Researcher: The binder covers a surface of a bacterial integrase catalytic domain-containing protein where a helix rich in positive charge lies beside aromatic strands and a loop.

The target sequence is: MLGNLCIERANQVWQIDITYIPMKKGFMYLTAIIDVYSRFIVGWGLSNTLSAASVHQVVDRAIEVYGKPEIINSDQGSQFTCAAWLEKMRNYSIKVSMDGKGRATDNAYIERFWRTVKRDYVYLFPPINGWELEKGLDRFIKRYNFERSHQGINRQKPVDVYKARLKVAA

The starting minibinder, with two helices, is: DKARERRIDSLVDQLDAVISDMYGYYMANLDLANDPENDSDDGKEYRRVMARYYAALDVLYKEHREAY

Predicted complex (target, then binder):
């Protein structure tokens, strides 16, 4: 339950979600993982199918590069409530949290990221195909992580807050 | 300009809603992606909603262009 938790450090809570992006023909599915404390995007992946394998690969790669979180939070979508997902989190010893009724801010971090991607990239420069979308997302997310300041983290860049690995000091 | 920022936020909300409608029609008839001239009721609605999508994108682009 994120609503009662003080989020004090990088890799304490990750939030994962899937959004869909209209293409000229059909949709592409974007999975992303945000580190809640730093707003740093620790993993993302694009797929033309809504498959468990694509989501699991994003998680596996993020963990390989950045280590594992204490908690991973998601919505109550089928991708995040199924036995395969829960078993994978158990095998990693990662606690699962799901946004629930009365936790209005639980999914707010990844939703704010989606809005940023859509408002500042996808809706302005609609992708012509999946390959161009992947290249554009790579550039956009790199800028987001390494160059862009965020008001929610005292106008710091996500990478700087993530690298600091801060405990909240008095 | 706060008025422009509010219009942009409203357009983003509209785009999100339009995409939700598009996805609903798409999932109801997966052949829509492969036949843009599908004459079913869902095909006609999908194309109408797609037209709304592109119209909203154009308005959003104009709002950003005026900011620059």
């Amino acid at each position: 339950m994120l609503g009662n938790l003080c989020i004090e450090r990088a890799n304490q809570v990750w939030q994962i979600d899937i959004t869909y992006i209209p293409m000229k023909k059909g949709f592409m599915y974007l999975t992303a993982i945000i580190d809640v404390y730093s707003r740093f995007i620790v993993g993302w992946g694009l797929s033309n199918t809504l498959s468990a394998a694509s989501v699991h690969q994003v998680v596996d790669r993020a963990i390989e590069v950045y280590g594992k979180p204490e908690i991973i939070n998601s919505d109550q979508g089928s991708q995040f409530t199924c036995a395969a997902w829960l078993e994978k989190m158990r095998n990693y010893s990662i606690k699962v949290s799901m946004d629930g009724k009365g936790r209005a801010t639980d999914n707010a971090y990844i939703e704010r990221f989606w809005r940023t991607v859509k408002r500042d990239y996808v809706y302005l420069f609609p992708p012509i195909n999946g390959w161009e979308l992947e290249k554009g997302l790579d550039r956009f997310i790199k800028r987001y992580n390494f160059e862009r300041s965020h008001q929610g983290i005292n106008r710091q860049k996500p990478v700087d807050v993530y690298k600091a690995r801060l405990k909240v000091a008095a | 300009d706060k008025a422009r920022e509010r219009r942009i936020d409203s357009l983003v909300d509209q785009l999100d809603a339009v995409i939700s409608d598009m996805y609903g029609y798409y999932m109801a008839n997966l052949d829509l992606a492969n036949d843009p001239e599908n004459d079913s009721d869902d095909g006609k609605e999908y194309r109408r909603v797609m037209a709304r999508y592109y119209a909203a994108l154009d308005v959003l682009y104009k709002e950003h262009r005026e900011a620059y």

How do they meet?

Modeller: Every structure and binding effect here is a computational prediction, not a measurement. Acidic residues on the binder's first helix pair with target Arg115, Lys118 and Arg119. Further along, binder Ile19, Tyr23 and Tyr26 cover the patch around target Tyr20, Pro22 and Phe27. The second helix leans on target Tyr123 and Leu124.

Researcher: Does the binder bind better with Leu15 to Trp, Met22 to Ala, Tyr23 to Glu and Leu60 to Asp?

Modeller: No, predicted binding is worse. Ala22 gives up methionine's contact with target Pro22, Asp60 leaves target Tyr123 and Leu124, and the binder shifts. Trp15 still meets target Tyr123, and Glu23 keeps a hydrogen bond to target Tyr29. Lost hydrophobic packing is a plausible cause, but no single swap can be blamed.

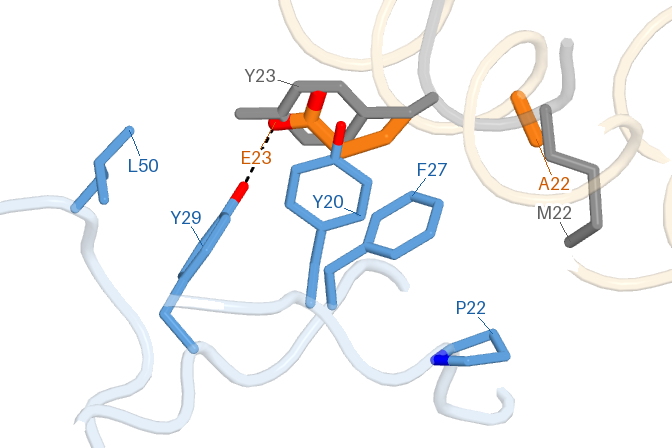
Tyr23 to Glu and Met22 to Ala near target Tyr20, Pro22, Phe27 and Tyr29, with old side chains gray, new ones orange and target residues blue. In every panel, a dashed line is a polar contact in that particular model; the text follows the consensus of the predictions, so the two can differ.

Researcher: Does Tyr23 to Met make the association less stable?

Modeller: Yes, far less stable in the prediction. Methionine still touches target Tyr20, Phe27 and Tyr29, but the hydrogen bond to Tyr29 goes, as does binder Met22's contact with target Pro22. A flexible chain probably fills this aromatic patch less well than tyrosine does.

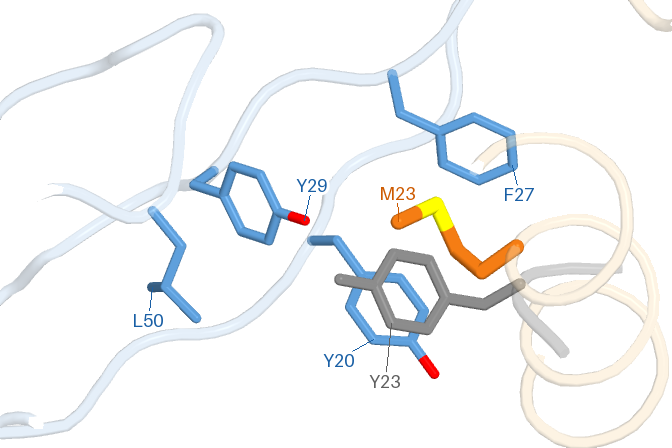
Tyr23 to Met beside target Tyr20, Phe27 and Tyr29.

Researcher: Tyr23 to Glu on its own would impair recognition of the target. True?

Modeller: True, predicted recognition suffers badly. The binder cannot be placed reliably, so there are no new contacts to read. Putting a charge where a ring lay among the target's aromatic residues is likely to be costly. The starting design remains the incumbent, the best so far.

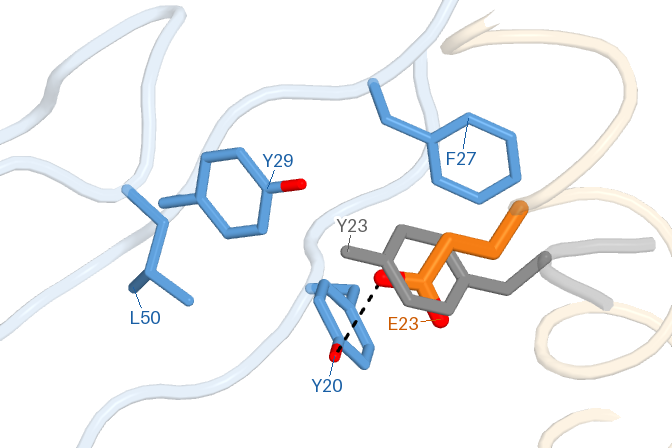
Tyr23 to Glu with target Tyr20, Phe27 and Tyr29.

Researcher: Will the target be bound less tightly after Glu5 to Asp, Tyr26 to Glu, Leu57 to Phe and His64 to Tyr?

Modeller: No, it is predicted to be bound more tightly, and all four swaps enter the incumbent. His64 touched only target Leu124; Tyr64 also lies against target Arg119 and Tyr123 and hydrogen bonds to the Arg119 backbone. Asp5 loses the salt bridge to target Arg119, Glu26 loses target Gly26, and Phe57 moves from target Tyr123 and Pro126 to Pro22. Binder Tyr54 and Tyr61 also join the interface. Tyr64 looks helpful, though this step cannot separate the four.

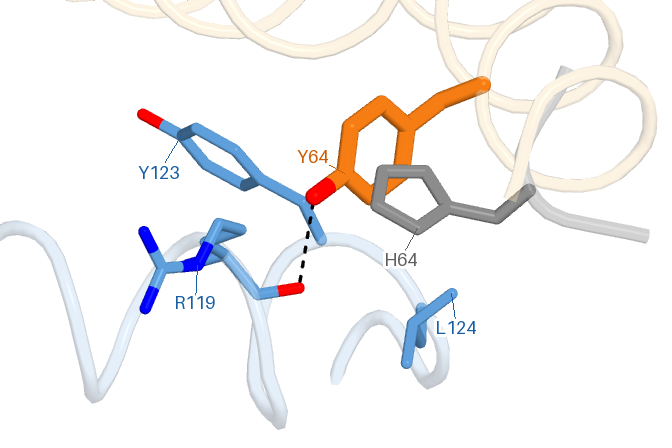
His64 to Tyr near target Arg119, Tyr123 and Leu124, with the old binder laid onto the new pose.

Researcher: If we change Glu26 to Tyr, does the binder hold on any differently?

Modeller: Yes, it is expected to hold on better, and this reversal is kept. Glutamate touched only target Phe27, whereas tyrosine covers Gly26 too. Glycine leaves its backbone exposed, which may suit a flat ring. Binder Asp16 also gains a salt bridge to target Arg115. A successful group of swaps can evidently carry an unhelpful one.

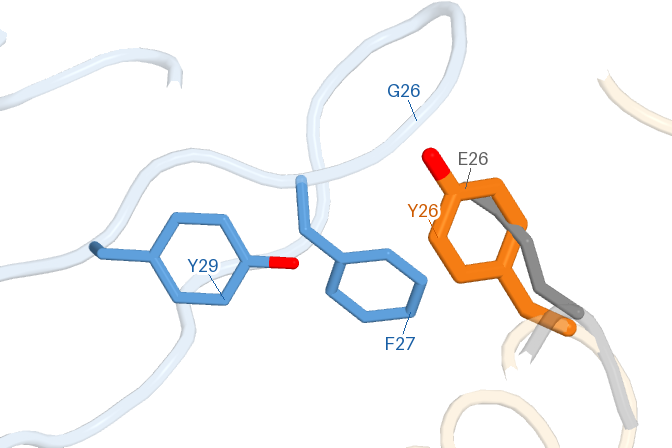
Glu26 to Tyr beside target Gly26, Phe27 and Tyr29.

Researcher: Is binding better with Asp5 to Glu?

Modeller: No, computed binding is about the same, so Asp5 stays. In the incumbent it does reach target Arg119, while Glu5 finds no lasting partner. Each acid makes that salt bridge in some designs and misses it in others, which suggests that it contributes little.

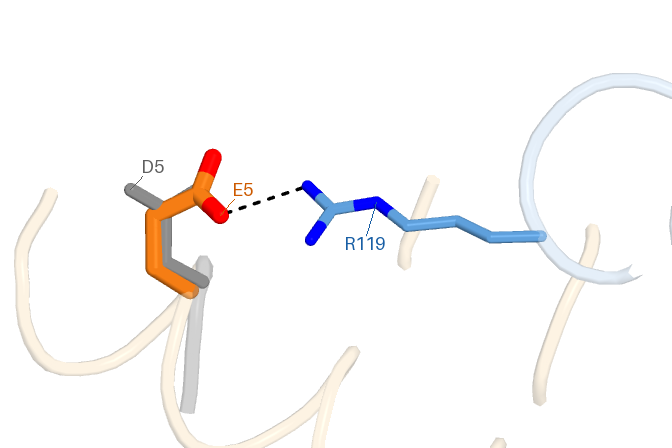
Asp5 to Glu near target Arg119.

Researcher: Does Phe57 to Leu destabilize the association?

Modeller: No, the modelled association becomes more stable, and Leu57 returns to the incumbent. Both side chains touch target Pro22, but with leucine, binder Met22 regains its own contact there. The smaller residue may leave more room around the proline. Binder Tyr23 loses its hydrogen bond to target Tyr29, so that bond seems dispensable.

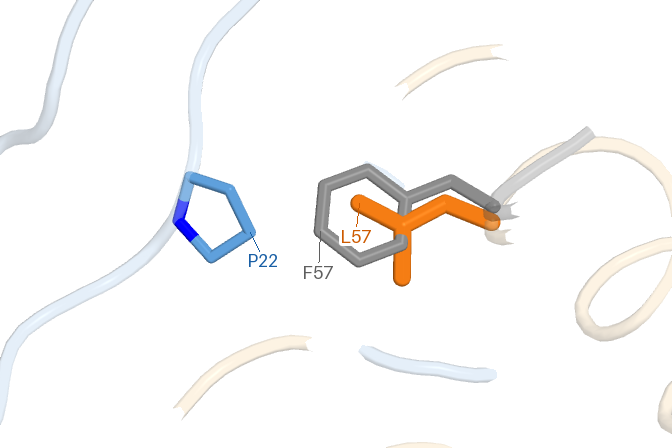
Phe57 to Leu beside target Pro22.

Researcher: Together, Asp9 to Glu, Leu15 to Phe, Asp16 to Asn and Tyr64 to Trp would impair recognition. True?

Modeller: True, the predicted loss is large. Glu9 and Phe15 preserve their positions' contacts. Neutral Asn16 keeps the hydrogen bond to target Tyr123 but forfeits the salt bridges to Arg115 and Lys118. Trp64 loses both the bond to the target's Arg119 backbone and the contact with Tyr123, and binder Tyr68 no longer bonds to target Asp120. Any of these losses could contribute.

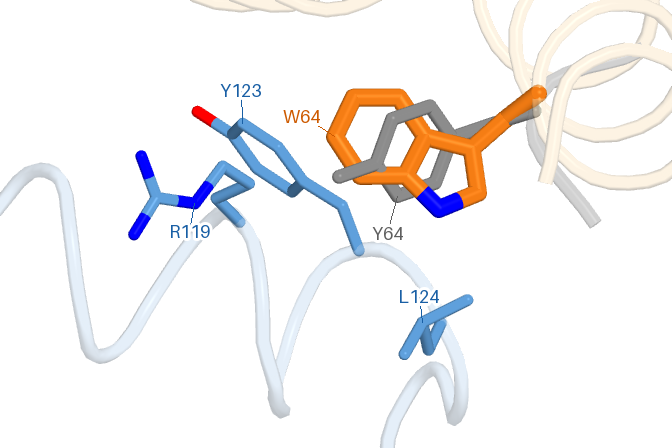
Tyr64 to Trp near target Arg119, Tyr123 and Leu124.

Researcher: With Ser20 to Ala, Tyr54 to Arg, Tyr64 to Phe and Tyr68 to Gln, does the binder's hold change?

Modeller: Yes, its predicted hold is far weaker, and no trustworthy arrangement of the complex emerges. In the incumbent, Ser20 only grazes target Tyr20, but the tyrosines all make hydrogen bonds: Tyr54 to the target backbone at Met23, Lys24 and Gly26, Tyr64 to that at Arg119, and Tyr68 to target Asp120. Replacing them together may unfasten the second helix.

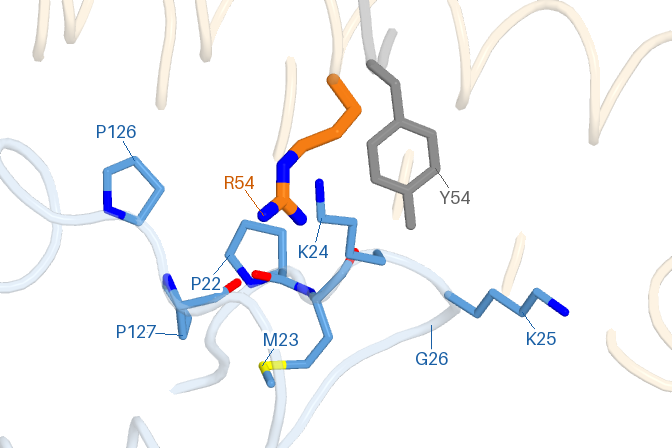
Tyr54 to Arg near target Met23, Lys24 and Gly26, with the variant laid onto the earlier design's pose.

Researcher: Does the binder bind better with Val12 to Met?

Modeller: No, about the same by prediction, and Val12 stays. Methionine keeps valine's contacts with target Arg115, Arg119 and Tyr123 and extends to Lys118. Other contacts appear, but the backbone hydrogen bond between binder Asp9 and target Arg115 goes. The site appears to accept a longer hydrophobic chain without rewarding it.

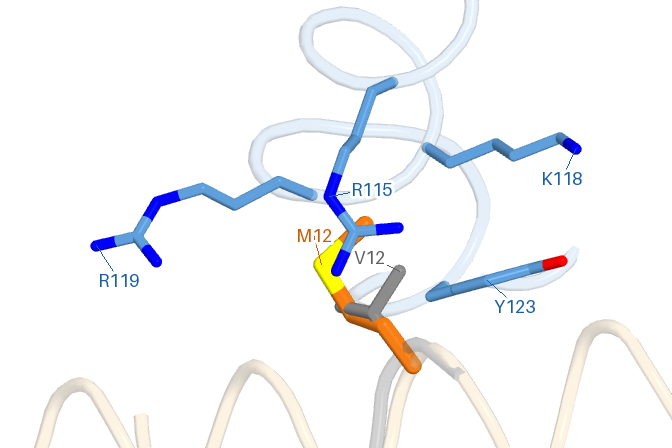
Val12 to Met among target Arg115, Lys118, Arg119 and Tyr123.

Researcher: Does Asp16 to Trp make the complex less stable?

Modeller: Yes, computed stability falls sharply. Aspartate pairs with target Arg115 and Lys118 and hydrogen bonds to Tyr123; tryptophan merely rests against Lys118. Binder Ile8, Asp9 and Val12 lose contacts too. A bulky neutral ring probably both removes the charge pairing and disturbs the neighbouring turns of helix.

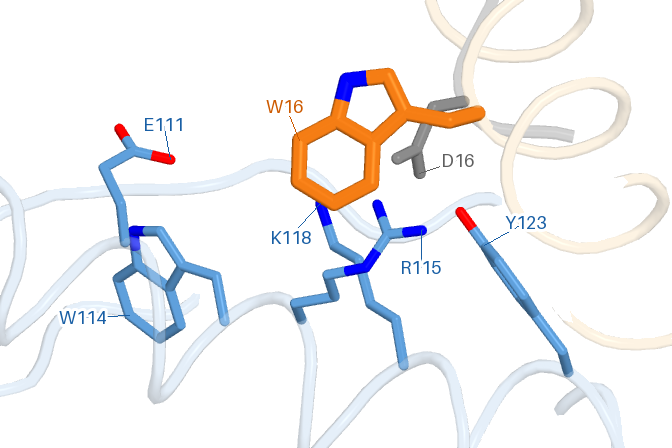
Asp16 to Trp near target Trp114, Arg115, Lys118 and Tyr123.

Researcher: Asp13 to Arg would impair recognition. True?

Modeller: Not true; predicted recognition stays steady, and the incumbent keeps Asp13. Arginine loses the salt bridge to target Arg115 and finds no stable replacement, and binder Asp9 also lets go of Arg115. The contacts do not explain this tolerance, though exposed salt bridges often add little.

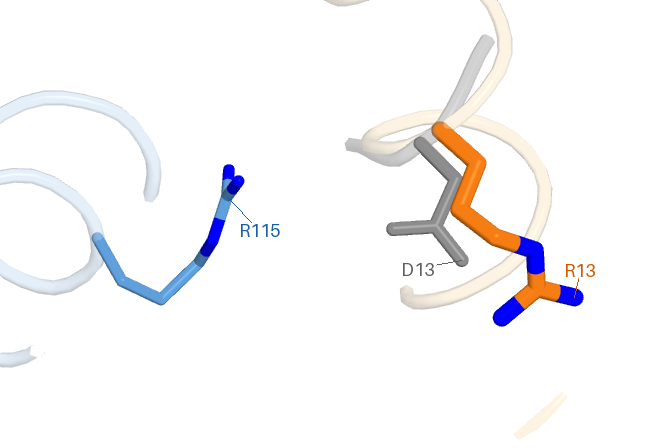
Asp13 to Arg near target Arg115.

Researcher: Will the target be bound less tightly after Tyr64 to His?

Modeller: Yes, far less tightly, according to the prediction. Histidine retains only target Leu124, losing Arg119 and Tyr123 along with the backbone hydrogen bond. Binder Tyr54 also loses its bonds to target Met23 and Lys24. This step isolates position 64, and suggests that tyrosine's reach and hydroxyl help seat the whole second helix.

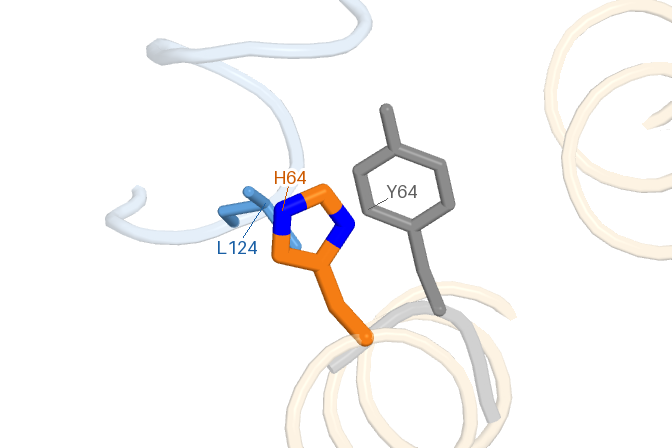
Tyr64 to His beside target Leu124, with the old binder laid onto the new pose.

Researcher: If we bring in Asp16 to Glu, Ile19 to Thr, Tyr23 to Phe and Arg65 to Asp, does the binder hold on differently?

Modeller: Yes, it is expected to lose much of its hold. Glu16 keeps target Lys118 and Tyr123 but misses Arg115, and the smaller, more polar Thr19 no longer reaches target Tyr123. Phe23 retains tyrosine's aromatic partners, while position 65 had only a glancing contact to lose. Poorer fit around target Tyr123, which binder Val12 also leaves, is one possible reason, but the swaps cannot be disentangled.

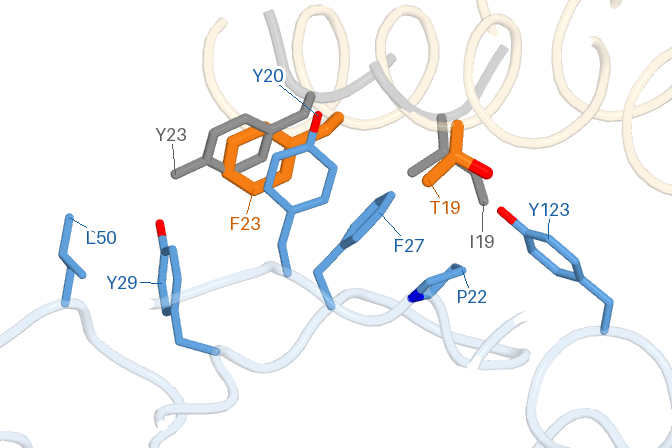
Ile19 to Thr and Tyr23 to Phe near target Tyr20, Pro22, Phe27, Tyr29 and Tyr123.

Researcher: Does the binder bind better with Tyr26 to Leu?

Modeller: No, modelled binding is about level, so Tyr26 stays. Leucine keeps target Phe27 and loses Gly26, with gains and losses elsewhere. Glutamate also touched only Phe27 yet fared worse than tyrosine, so hydrophobic character may matter more here than covering the glycine.

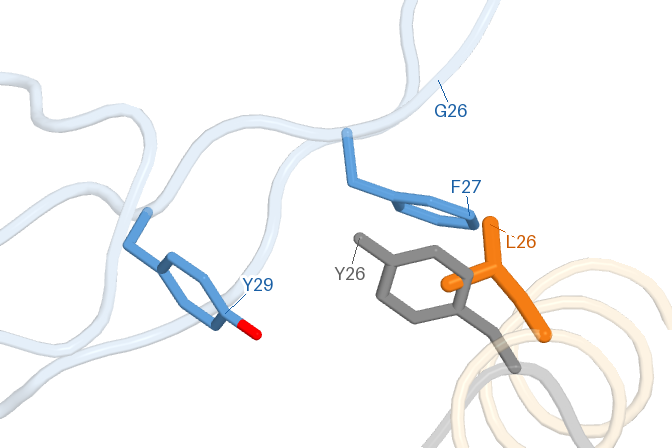
Tyr26 to Leu beside target Gly26, Phe27 and Tyr29.

Researcher: Do Asp9 to Phe, Asp13 to Gly, Leu15 to Asn and Asp16 to Glu make the association less stable?

Modeller: Yes, it is predicted to be much less stable. Phe9 and Gly13 abandon their salt bridges, Glu16 only brushes target Lys118 and Tyr123, and the binder shifts, although Asn15 still meets Tyr123. Losing so much charge pairing at once probably loosens the first helix from the target, and glycine may weaken that helix itself.

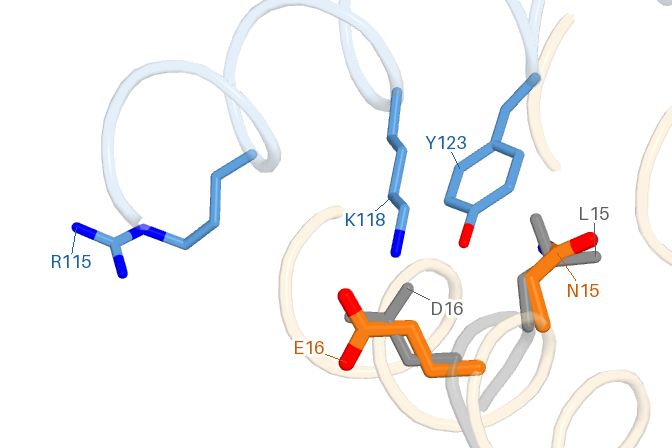
Asp16 to Glu and Leu15 to Asn near target Arg115, Lys118 and Tyr123.

Researcher: Tyr68 to Gln alone would impair recognition. True?

Modeller: True, and severely in the prediction. At the binder's tip, tyrosine hydrogen bonds to target Asp120 and rests on Leu124; glutamine sustains neither contact. Further away, binder Asp16 loses target Arg115, and binder Leu57 slides from target Pro22 to Tyr123 and Pro126. The terminal ring seems to help keep the binder aligned.

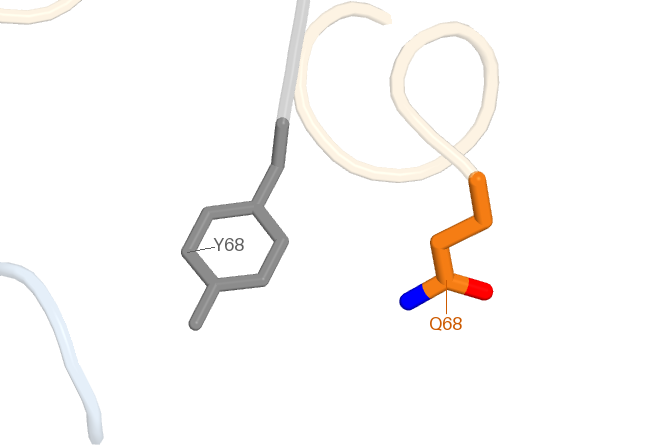
Tyr68 to Gln, with the old binder laid onto the new pose and no target residue near enough to draw.

Researcher: Which design comes out best overall?

Modeller: The incumbent formed when Leu57 returns. It differs from the start only by Glu5 to Asp and His64 to Tyr, yet is predicted to bind far better, with a confidently modelled interface.

Its sequence is: DKARDRRIDSLVDQLDAVISDMYGYYMANLDLANDPENDSDDGKEYRRVMARYYAALDVLYKEYREAY

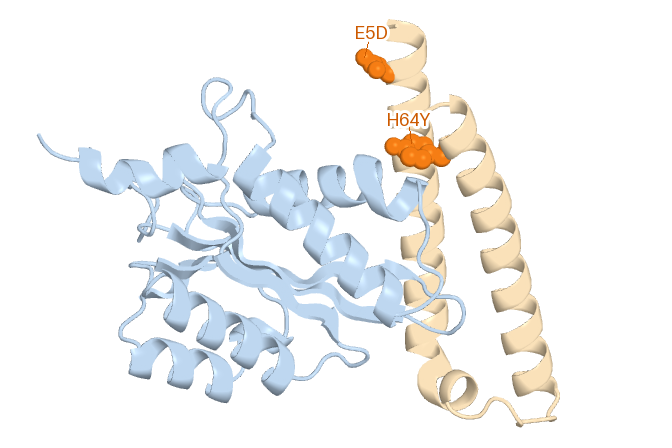
The final complex, with the target pale blue, the binder pale orange and the changed side chains, Asp5 and Tyr64, as orange spheres.

Researcher: What does this target want from a binder?

Modeller: The predictions favor tyrosine at binder position 23 against the target's aromatic strands, and at 64 and 68, where rings cover target Leu124 and hydroxyls can reach the Arg119 backbone and Asp120. They also favor a short acid, Asp16, facing target Arg115, Lys118 and Tyr123. Single swaps support each of these. Binder Ile19, Tyr54 and Tyr61 look useful from their contacts, but are not tested alone.

Around those anchors, binder position 57 does better with leucine than phenylalanine, 26 takes tyrosine or leucine, and 12 takes valine or methionine. Positions 5 and 13 tolerate the single swaps tried. The predictions argue against glutamate at 23 or 26, methionine at 23, a bulky ring at 16, smaller polar residues at 64 or 68, and probably against stripping several acids from the first helix at once.